# Editing a nanobody against an ArsR family regulator

The target is an ArsR family transcriptional regulator from Desulfosporosinus: MEEQIISMKSDFFKALAHPTRVRILERLAKNNEEVCVCELIEDLGVEQSNLSQHLSILRKQQIITSTKVGLRVMYRIKYPEVLTILENVQKILAQQFREGEAMMRHLAER

Our starting nanobody, numbered sequentially along its chain: QVQLQESGGGLVQAGDSLRLSCAASGRTDDLSMMGWFRQAPGKEREFVAGIYSFTDYKHYADFVKGRFTISRDNVKNTVYLQMNSLKPEDTAVYYCAAALRSSYDGRPEGYDYWGQGTQVTVSS

Here is the predicted structure of the unmutated complex.
Amino acid sequence: MEEQIISMKSDFFKALAHPTRVRILERLAKNNEEVCVCELIEDLGVEQSNLSQHLSILRKQQIITSTKVGLRVMYRIKYPEVLTILENVQKILAQQFREGEAMMRHLAER
Amino acid sequence: QVQLQESGGGLVQAGDSLRLSCAASGRTDDLSMMGWFRQAPGKEREFVAGIYSFTDYKHYADFVKGRFTISRDNVKNTVYLQMNSLKPEDTAVYYCAAALRSSYDGRPEGYDYWGQGTQVTVSS
């Protein structure tokens, strides 16, 4: 039971671990709204079959969900906690940059 | 500590626009979110809009969708709420709030700092 959950957590993080999938998620998270496939292709500049592969990986892990509106397929982030994960990652990166700047300043004062 | 000061409230007619401002001062570097709540007389304080500090992701309560826009000026440490197409039911005291944690569920208990509030009154 606990080993299965550990594996599920690992698979979840693997689904996030690609620059294109991060870009998809950031585009969906921007206003936390539905975005059509055509708009994702245009905004990200990604070839359609490549985008479809990445969307499938995210969808399999239930990170995003889709609905059909007329002839369009719309995607959105399924759980708002994903936005919080992305925010926390960026906060960590910002802290790392601040620590790096402080170290470079210290070395420059020598 | 963080101090929040709202401004821009007032009396307007239905259909008018207002822009609220919230200036943040003090130790603002670790804030993860700022946002707006409102409270009408006899009602509970309710979430209006929020903006994440590091990504600028925005989210809005359903009742204000399309009418209100939240934005931020990082140089001035100020968050804005542009309120368009105001209705009498938007009449409330509007509070600016800020949170140290990025975990968000729209509840006031998730926010660590609060402004004093600014009154918005919309007449019909």
């Amino acid at each position: 039971m606990e080993e299965q959950i550990i594996s599920m957590k690992s698979d979840f993080f693997k689904a996030l671990a690609h620059p294109t999938r991060v870009r998809i998620l950031e585009r969906l998270a921007k206003n936390n709204e539905e975005v059509c496939v055509c708009e994702l292709i245009e905004d990200l500049g990604v070839e359609q079959s490549n985008l479809s592969q990445h969307l499938s990986i995210l969808r399999k892990q239930q990170i995003i969900t889709s609905t059909k509106v007329g002839l369009r397929v719309m995607y959105r982030i399924k759980y708002p906690e994903v936005l919080t994960i992305l925010e926390n990652v960026q906060k960590i990166l910002a802290q790392q940059f601040r620590e790096g700047e402080a170290m470079m300043r210290h070395l420059a004062e020598r | 500590q963080v101090q929040l000061q709202e401004s821009g409230g007032g009396l307007v007619q239905a259909g008018d626009s207002l822009r609220l401002s919230c200036a943040a001062s003090g130790r603002t570097d670790d804030l993860s979110m700022m946002g707006w709540f409102r409270q009408a007389p006899g009602k509970e304080r309710e979430f209006v809009a929020g903006i994440y500090s590091f990504t600028d992701y925005k989210h809005y309560a359903d009742f204000v969708k399309g009418r209100f826009t939240i934005s931020r000026d990082n140089v001035k440490n100020t968050v804005y709420l542009q309120m368009n197409s105001l209705k009498p039911e938007d009449t409330a005291v509007y509070y600016c709030a800020a949170a140290l944690r990025s975990s968000y569920d729209g509840r006031p208990e998730g926010y660590d700092y609060w402004g004093q509030g600014t009154q918005v009154t919309v007449s019909s």

All structures and binding effects here are computed predictions, untested by experiment.

## Trial 1: Y52→H + T55→K + S102→L

We begin in two of the binder's loops. In CDR2, Y52 rests on target L83 and E87 and hydrogen bonds to T84, while T55 hydrogen bonds to target E87 and touches Q90. In CDR3, S102 hydrogen bonds to target N88.

The variant is predicted to bind far worse. It has no reliable placement on the target, so we cannot apportion blame. The starting design remains our template, the best design so far and the base for further edits.

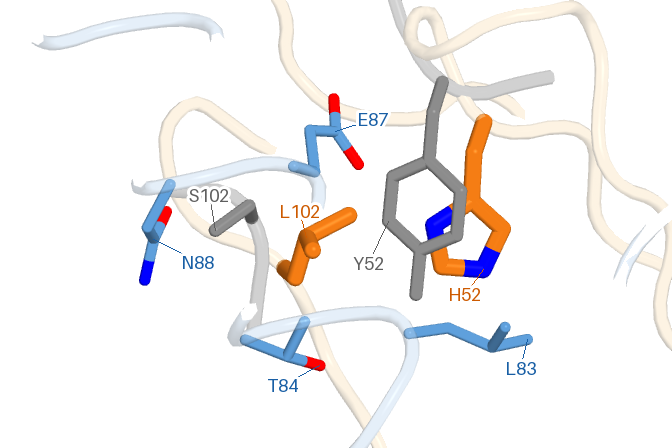
S102→L and Y52→H, with old side chains gray, new ones orange, and target L83, T84, E87 and N88 blue. Each close-up shows one of several predicted models, with close polar atoms joined by dashes; the text goes by what most predictions agree on, which may be fewer bonds.

## Trial 2: Y52→M + F54→L + Y104→H

Alongside Y52 we change its CDR2 neighbor F54, which lies along a target helix over E87, Q90, K91 and A94. Y104, in CDR3, only grazes target T84.

This combination ranks far worse, and its contacts are uncertain. Removing both CDR2 rings may take away flat surfaces that seat the loop on the helix.

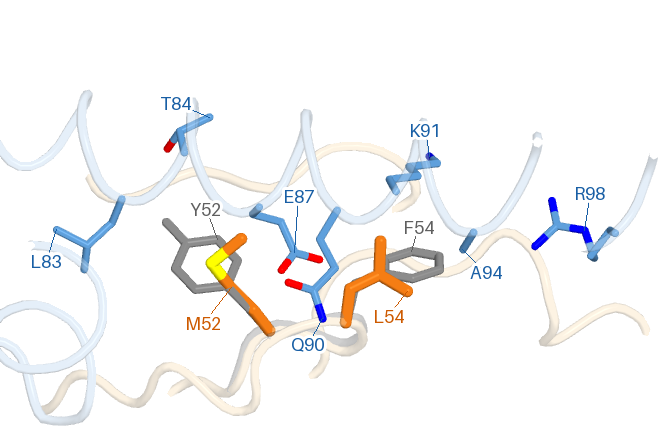
F54→L and Y52→M overlaid on the template's pose, near target L83, E87, Q90 and K91.

## Trial 3: Y52→F + L100→I + Y104→G

Here Y52 gives up the hydroxyl that bonds to target T84. In CDR3, we alter L100, whose backbone bonds to target K91, and remove the side chain of Y104.

The edits are expected to reduce affinity. With no dependable model of the complex, we cannot tell which is responsible.

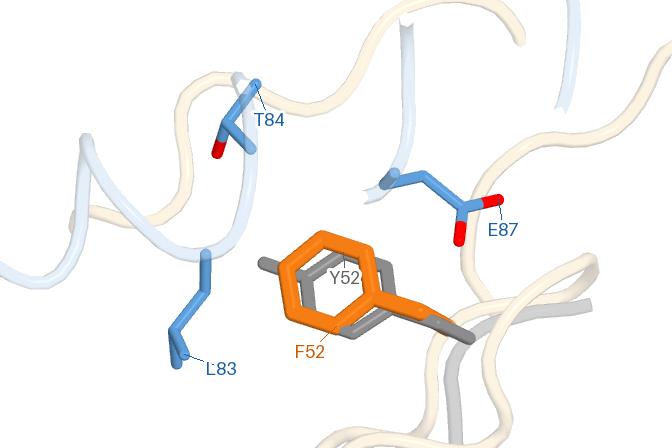
Y52→F beside target L83, T84 and E87.

## Trial 4: F54→Y

Now we add a hydroxyl to the ring that covers target E87, Q90, K91 and A94.

This is predicted to improve binding, and Y54 enters the template. Tyrosine covers the same residues and keeps its backbone hydrogen bonds to target E87 and Q90, while binder L100 loses its bond to target K91. Those contacts don't explain the gain, though a hydroxyl may suit such polar surroundings.

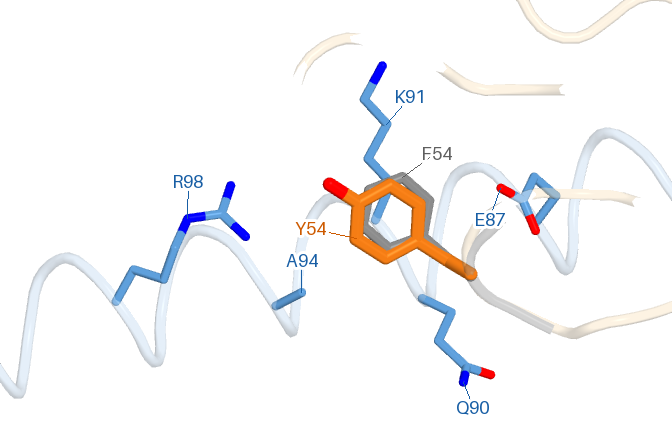
F54→Y with target E87, Q90, K91, A94 and R98.

## Trial 5: D30→E + T55→R + Y104→M

In the new template, the backbone of D30 in CDR1 bonds to target K91. T55 still bonds to target E87, and Y104 now touches target P80 and bonds to N32.

The result is predicted to be severely damaging, with no clear binding geometry. You might expect arginine to welcome a nearby glutamate, but it may be too long for this spot.

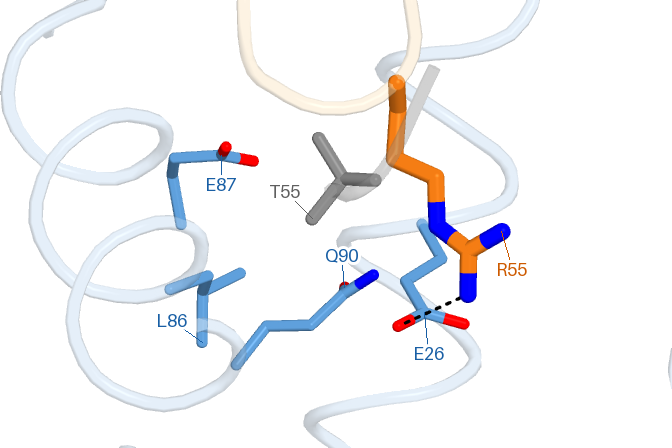
T55→R among target E26, L86, E87 and Q90.

## Trial 6: T55→Y + K58→E + Y104→M

We replace Y104 as before, put a ring at position 55 beside target E87, and reverse the charge of K58 in CDR2, whose backbone pairs with that of target K30.

This variant ranks far below the template and cannot be placed with confidence. Crowding at position 55 is plausible, but either companion edit could contribute.

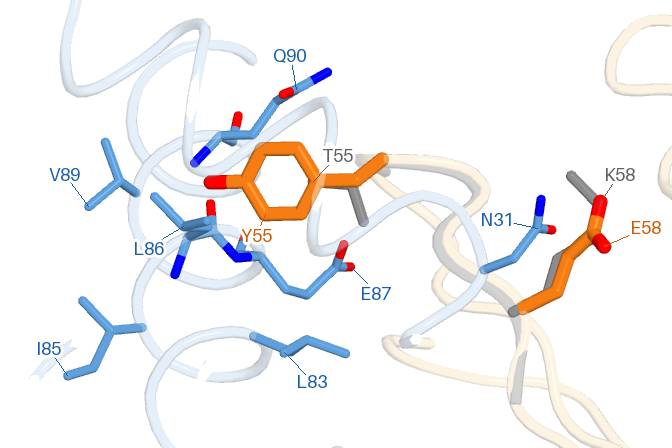
T55→Y and K58→E superimposed on the template's pose, with target N31, L83, L86, E87 and Q90.

## Trial 7: S53→R + Y57→N + Y104→K

In CDR2, S53 bonds through its backbone to target E87, and Y57 lies against target E26, A29, L83 and L86. Y104, next to target P80, takes on a positive charge.

Together these are expected to reduce affinity sharply. The new contacts are unresolved; added bulk at 53 and lost nonpolar surface at 57 are both candidates.

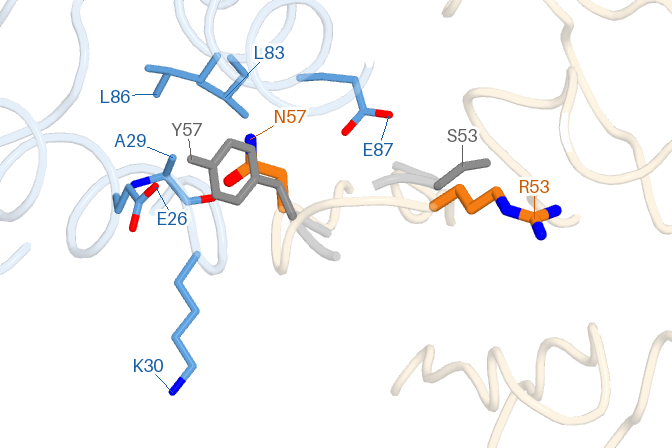
Y57→N and S53→R laid onto the template's pose, near target E26, A29, L83, L86 and E87.

## Trial 8: T55→I

Consider T55 alone. It touches target E87 and Q90, bonding to E87 through both side chain and backbone. Isoleucine is similarly branched but has no hydroxyl.

The edit is predicted to be advantageous, and we carry it forward. I55 keeps the backbone bond and adds packing against target L83 and L86, suggesting that covering these leucines is worth more than the hydroxyl's bond. Elsewhere, binder D29 gains a salt bridge to target R98 and L100 regains target K91, while binder Y57, K58 and Y104 let go of target L86, K30 and N32, respectively.

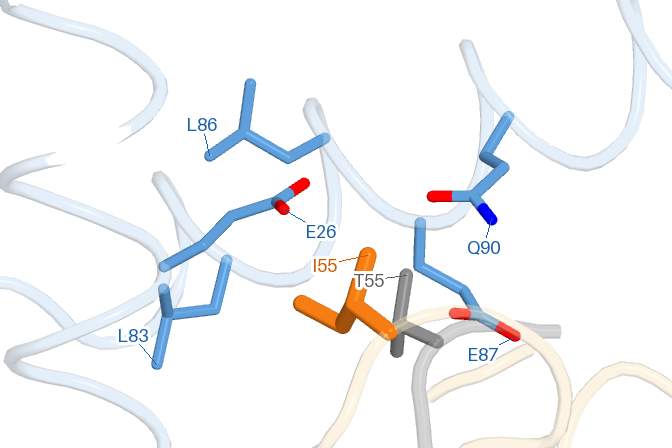
T55→I with target E26, L83, L86, E87 and Q90.

## Trial 9: Y52→L

What happens if leucine replaces the ring that rests on target L83 and E87 and bonds to T84?

The variant is predicted to bind worse. L52 reaches only target E87, and binder Y104 shifts from target E81 toward T84. Leucine probably cannot span the surface that the ring covers.

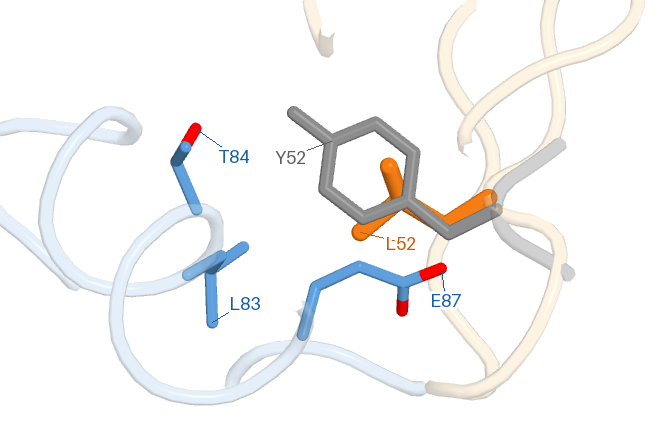
Y52→L next to target L83, T84 and E87.

## Trial 10: S102→D

In the current template, S102 just brushes target T84, E87 and N88. We give it a negative charge.

That alone is predicted to impair binding severely. No trustworthy pose emerges, but repulsion from target E87 is a reasonable guess, as is the cost of stripping water from a carboxylate.

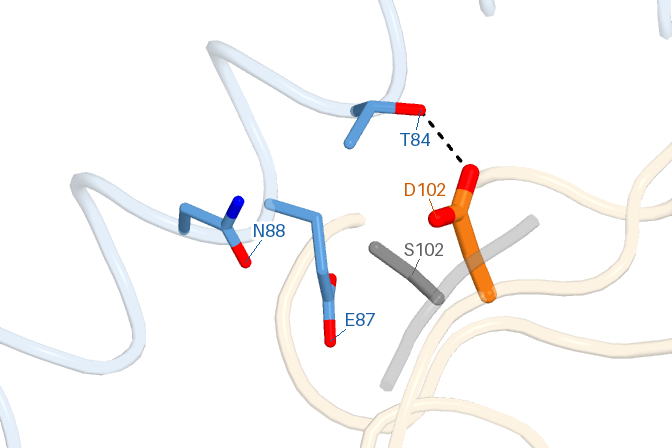
S102→D beside target T84, E87 and N88.

## Trial 11: I55→H

We return to I55, nestled against target L83, L86, E87 and Q90, and try a polar ring.

Histidine ranks far worse, leaving the binder's position uncertain. Its shape and polarity likely make a poor match for the target's leucines.

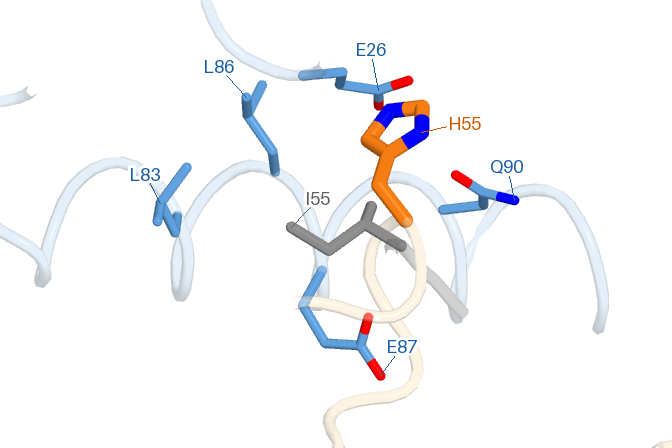
I55→H overlaid on the template's pose, with target E26, L83, L86, E87 and Q90.

## Trial 12: D30→R + Y54→D + Y104→L

This trial touches every binding loop. D30 bonds through its backbone to target K91, Y54 covers the target helix from E87 to A94, and Y104 contacts target P80 and hydrogen bonds to E81.

Predicted binding is much worse, with no settled pose. Aspartate at 54 removes a ring and brings negative charge near target E87, which makes it a suspect, though it isn't tested alone.

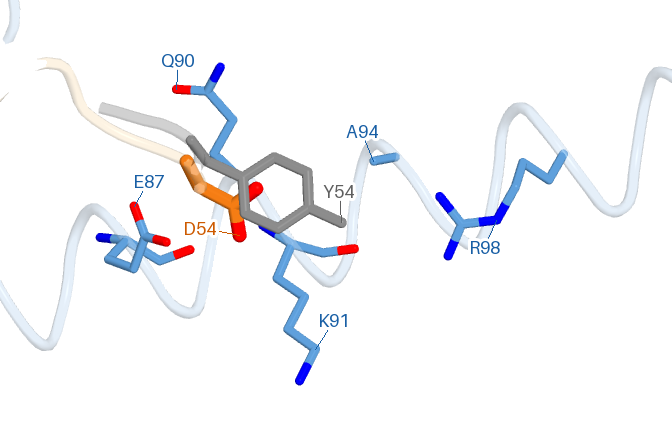
Y54→D placed on the template's pose, near target E87, Q90, K91, A94 and R98.

## Trial 13: I55→Q + L100→G + Y104→N

Polar amides replace I55, by the target's leucines, and Y104, by target P80 and E81. L100, whose backbone bonds to target K91, becomes glycine.

The set is predicted to be highly damaging. We have no reliable contacts to inspect, but reduced nonpolar packing and a floppier CDR3 could both matter.

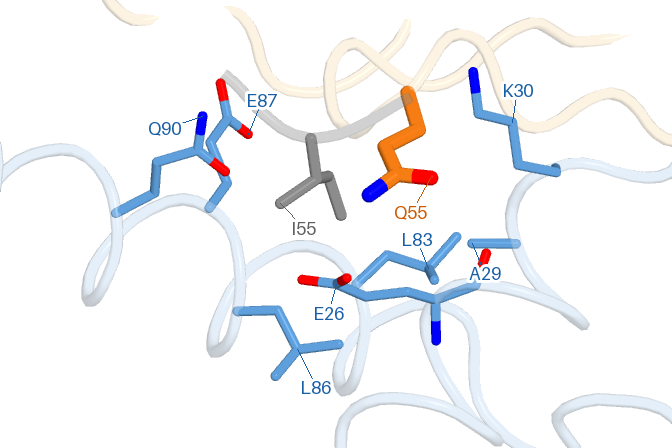
I55→Q among target E26, L83, L86, E87 and Q90.

## Trial 14: D29→Q + Y52→F + S102→A

D29, in CDR1, gives up the charge that pairs with target R98. Y52, bonded to target T84, and S102, lightly touching target T84, E87 and N88, each shed a hydroxyl.

This is expected to enhance affinity, and all three edits join the template. Q29 still touches target R98, without the salt bridge. F52 packs against target L83, T84 and E87, and A102 against T84 and E87. Perhaps the two nonpolar side chains fit this stretch of helix more closely, but no edit can take sole credit. Notice that Y52→F also appears in trial 3, with different companions and the opposite outcome.

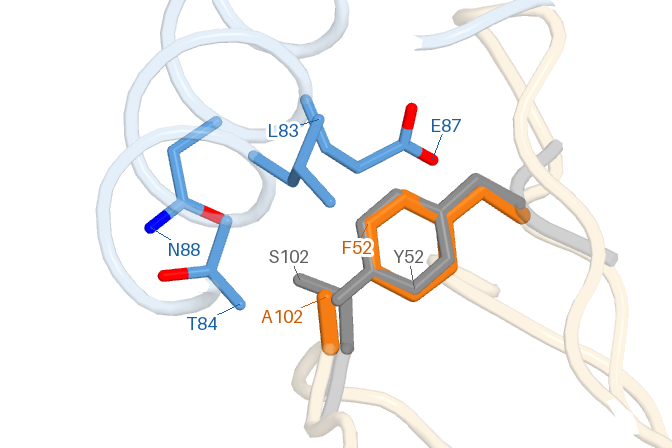
Y52→F and S102→A with target L83, T84, E87 and N88.

## Trial 15: L31→I + K58→M + G110→D

Binder L31, in CDR1, grazes target K91, and K58 grazes target N32. G110, in CDR3, has no lasting contact.

These edits are predicted to be tolerated, ranking about level, so the template stays. Binder I31 and D110 make no steady contact, and M58 only skims target N31 and N32. These side chains probably contribute little to the interface.

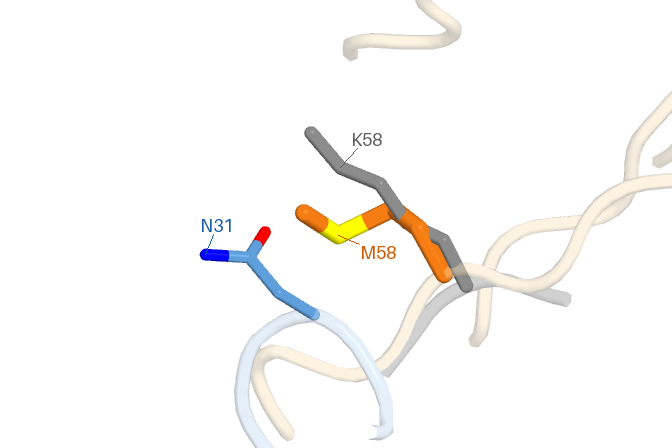
K58→M near target N31.

## Trial 16: Y57→S

Y57 now lies against target N32 and L83, and we shrink it to serine.

The variant ranks about the same, and we keep tyrosine. S57 touches target A29 and bonds to its backbone, and binder K58 recovers its backbone pairing with target K30. Meanwhile F52 loses its packing with target T84, and A102 with target E87. The gains and losses may cancel.

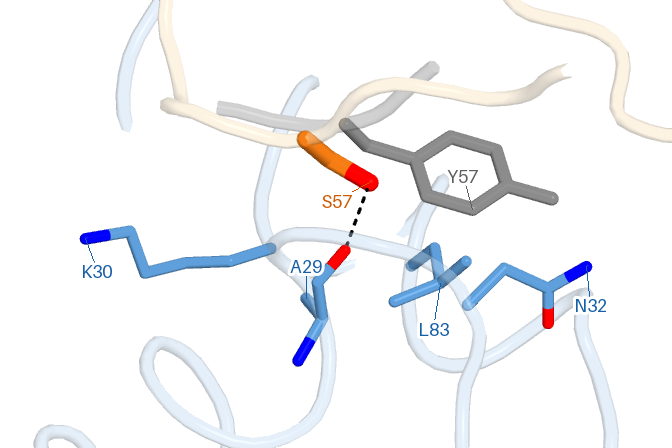
Y57→S with target A29, K30, N32 and L83.

## Trial 17: S53→T

We add one methyl group to S53, whose backbone bonds to target E87.

The edit is predicted to impair binding. T53 retains that bond, but binder S32 loses its hydrogen bond to target K91, and target Q90 loses both its bond to the Y54 backbone and its packing with I55. The extra branch seems to nudge the neighbors out of position.

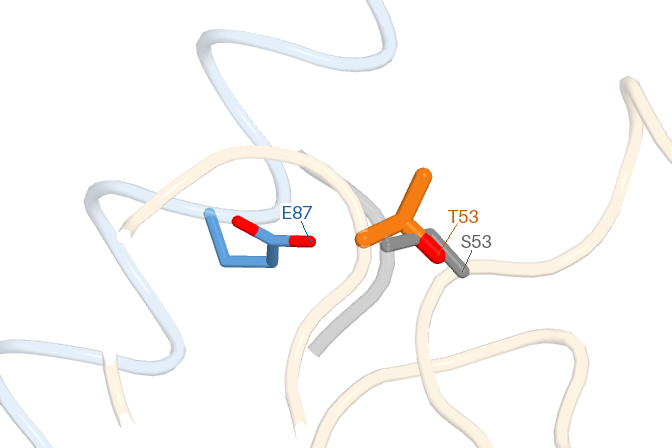
S53→T beside target E87.

## Trial 18: Y54→R

Y54 spreads across target E87, Q90, K91 and A94. Arginine puts a flexible, positively charged chain there.

It is predicted to bind far worse. R54 does form a salt bridge with target E87, but loses target A94 and the backbone bond to Q90. Binder S53 also loses its bond to target E87, and I55 its packing with Q90. Apparently a new charge pair cannot make up for the ring's fit.

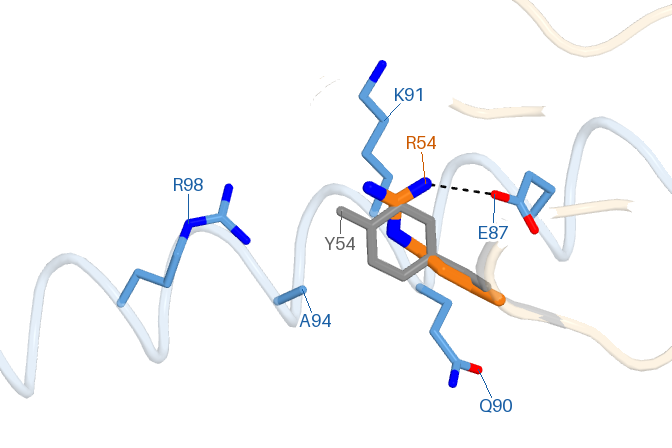
Y54→R with target E87, Q90, K91, A94 and R98.

## Trial 19: F52→P + A102→L + Y104→F

F52 and A102 both rest on target T84 and E87, with F52 also reaching L83. Y104 touches target P80 and hydrogen bonds to E81.

The variant ranks far worse and finds no convincing pose, so the template stands. Proline may distort CDR2, leucine may crowd the helix, and phenylalanine lacks a hydroxyl for target E81; we cannot separate these effects.

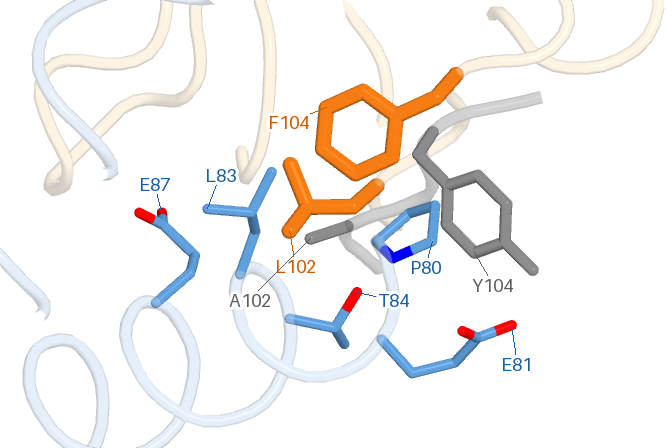
Y104→F and A102→L near target P80, E81, L83, T84 and E87.

## The design with D29→Q + Y52→F + F54→Y + T55→I + S102→A

Our best design comes from trial 14 and is predicted to bind far better than the starting nanobody: QVQLQESGGGLVQAGDSLRLSCAASGRTQDLSMMGWFRQAPGKEREFVAGIFSYIDYKHYADFVKGRFTISRDNVKNTVYLQMNSLKPEDTAVYYCAAALRASYDGRPEGYDYWGQGTQVTVSS

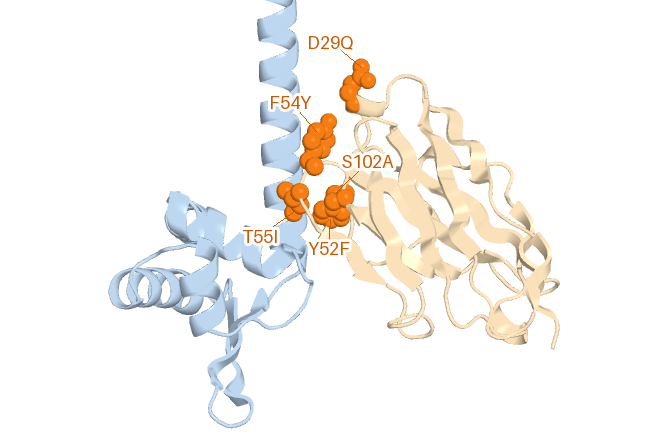
The whole final complex, with the target pale blue, the binder pale orange, and side chains that differ from the start as orange spheres.

So what does this target want? The predictions favor a CDR2 seated along the target helix from L83 to A94, with the backbone of binder residues 53 to 55 hydrogen bonding to target E87. Around that anchor they favor an aromatic ring at 52, a small serine at 53, tyrosine at 54, and a branched, nonpolar isoleucine at 55 against target L83 and L86.

In CDR3, the favored design has a small, uncharged residue at 102 and tyrosine at 104 against target P80 and E81, although Y104 is never edited alone. Binder D30, S32 and L100 supply hydrogen bonds to target K91, while binder positions 31, 57, 58 and 110 appear more forgiving.

The predictions argue against leucine at 52, branching at 53, charge in place of the ring at 54, large polar side chains at 55, and an acid at 102. Although this helix carries charged residues, the models favor close packing and preserved backbone hydrogen bonds over added charges.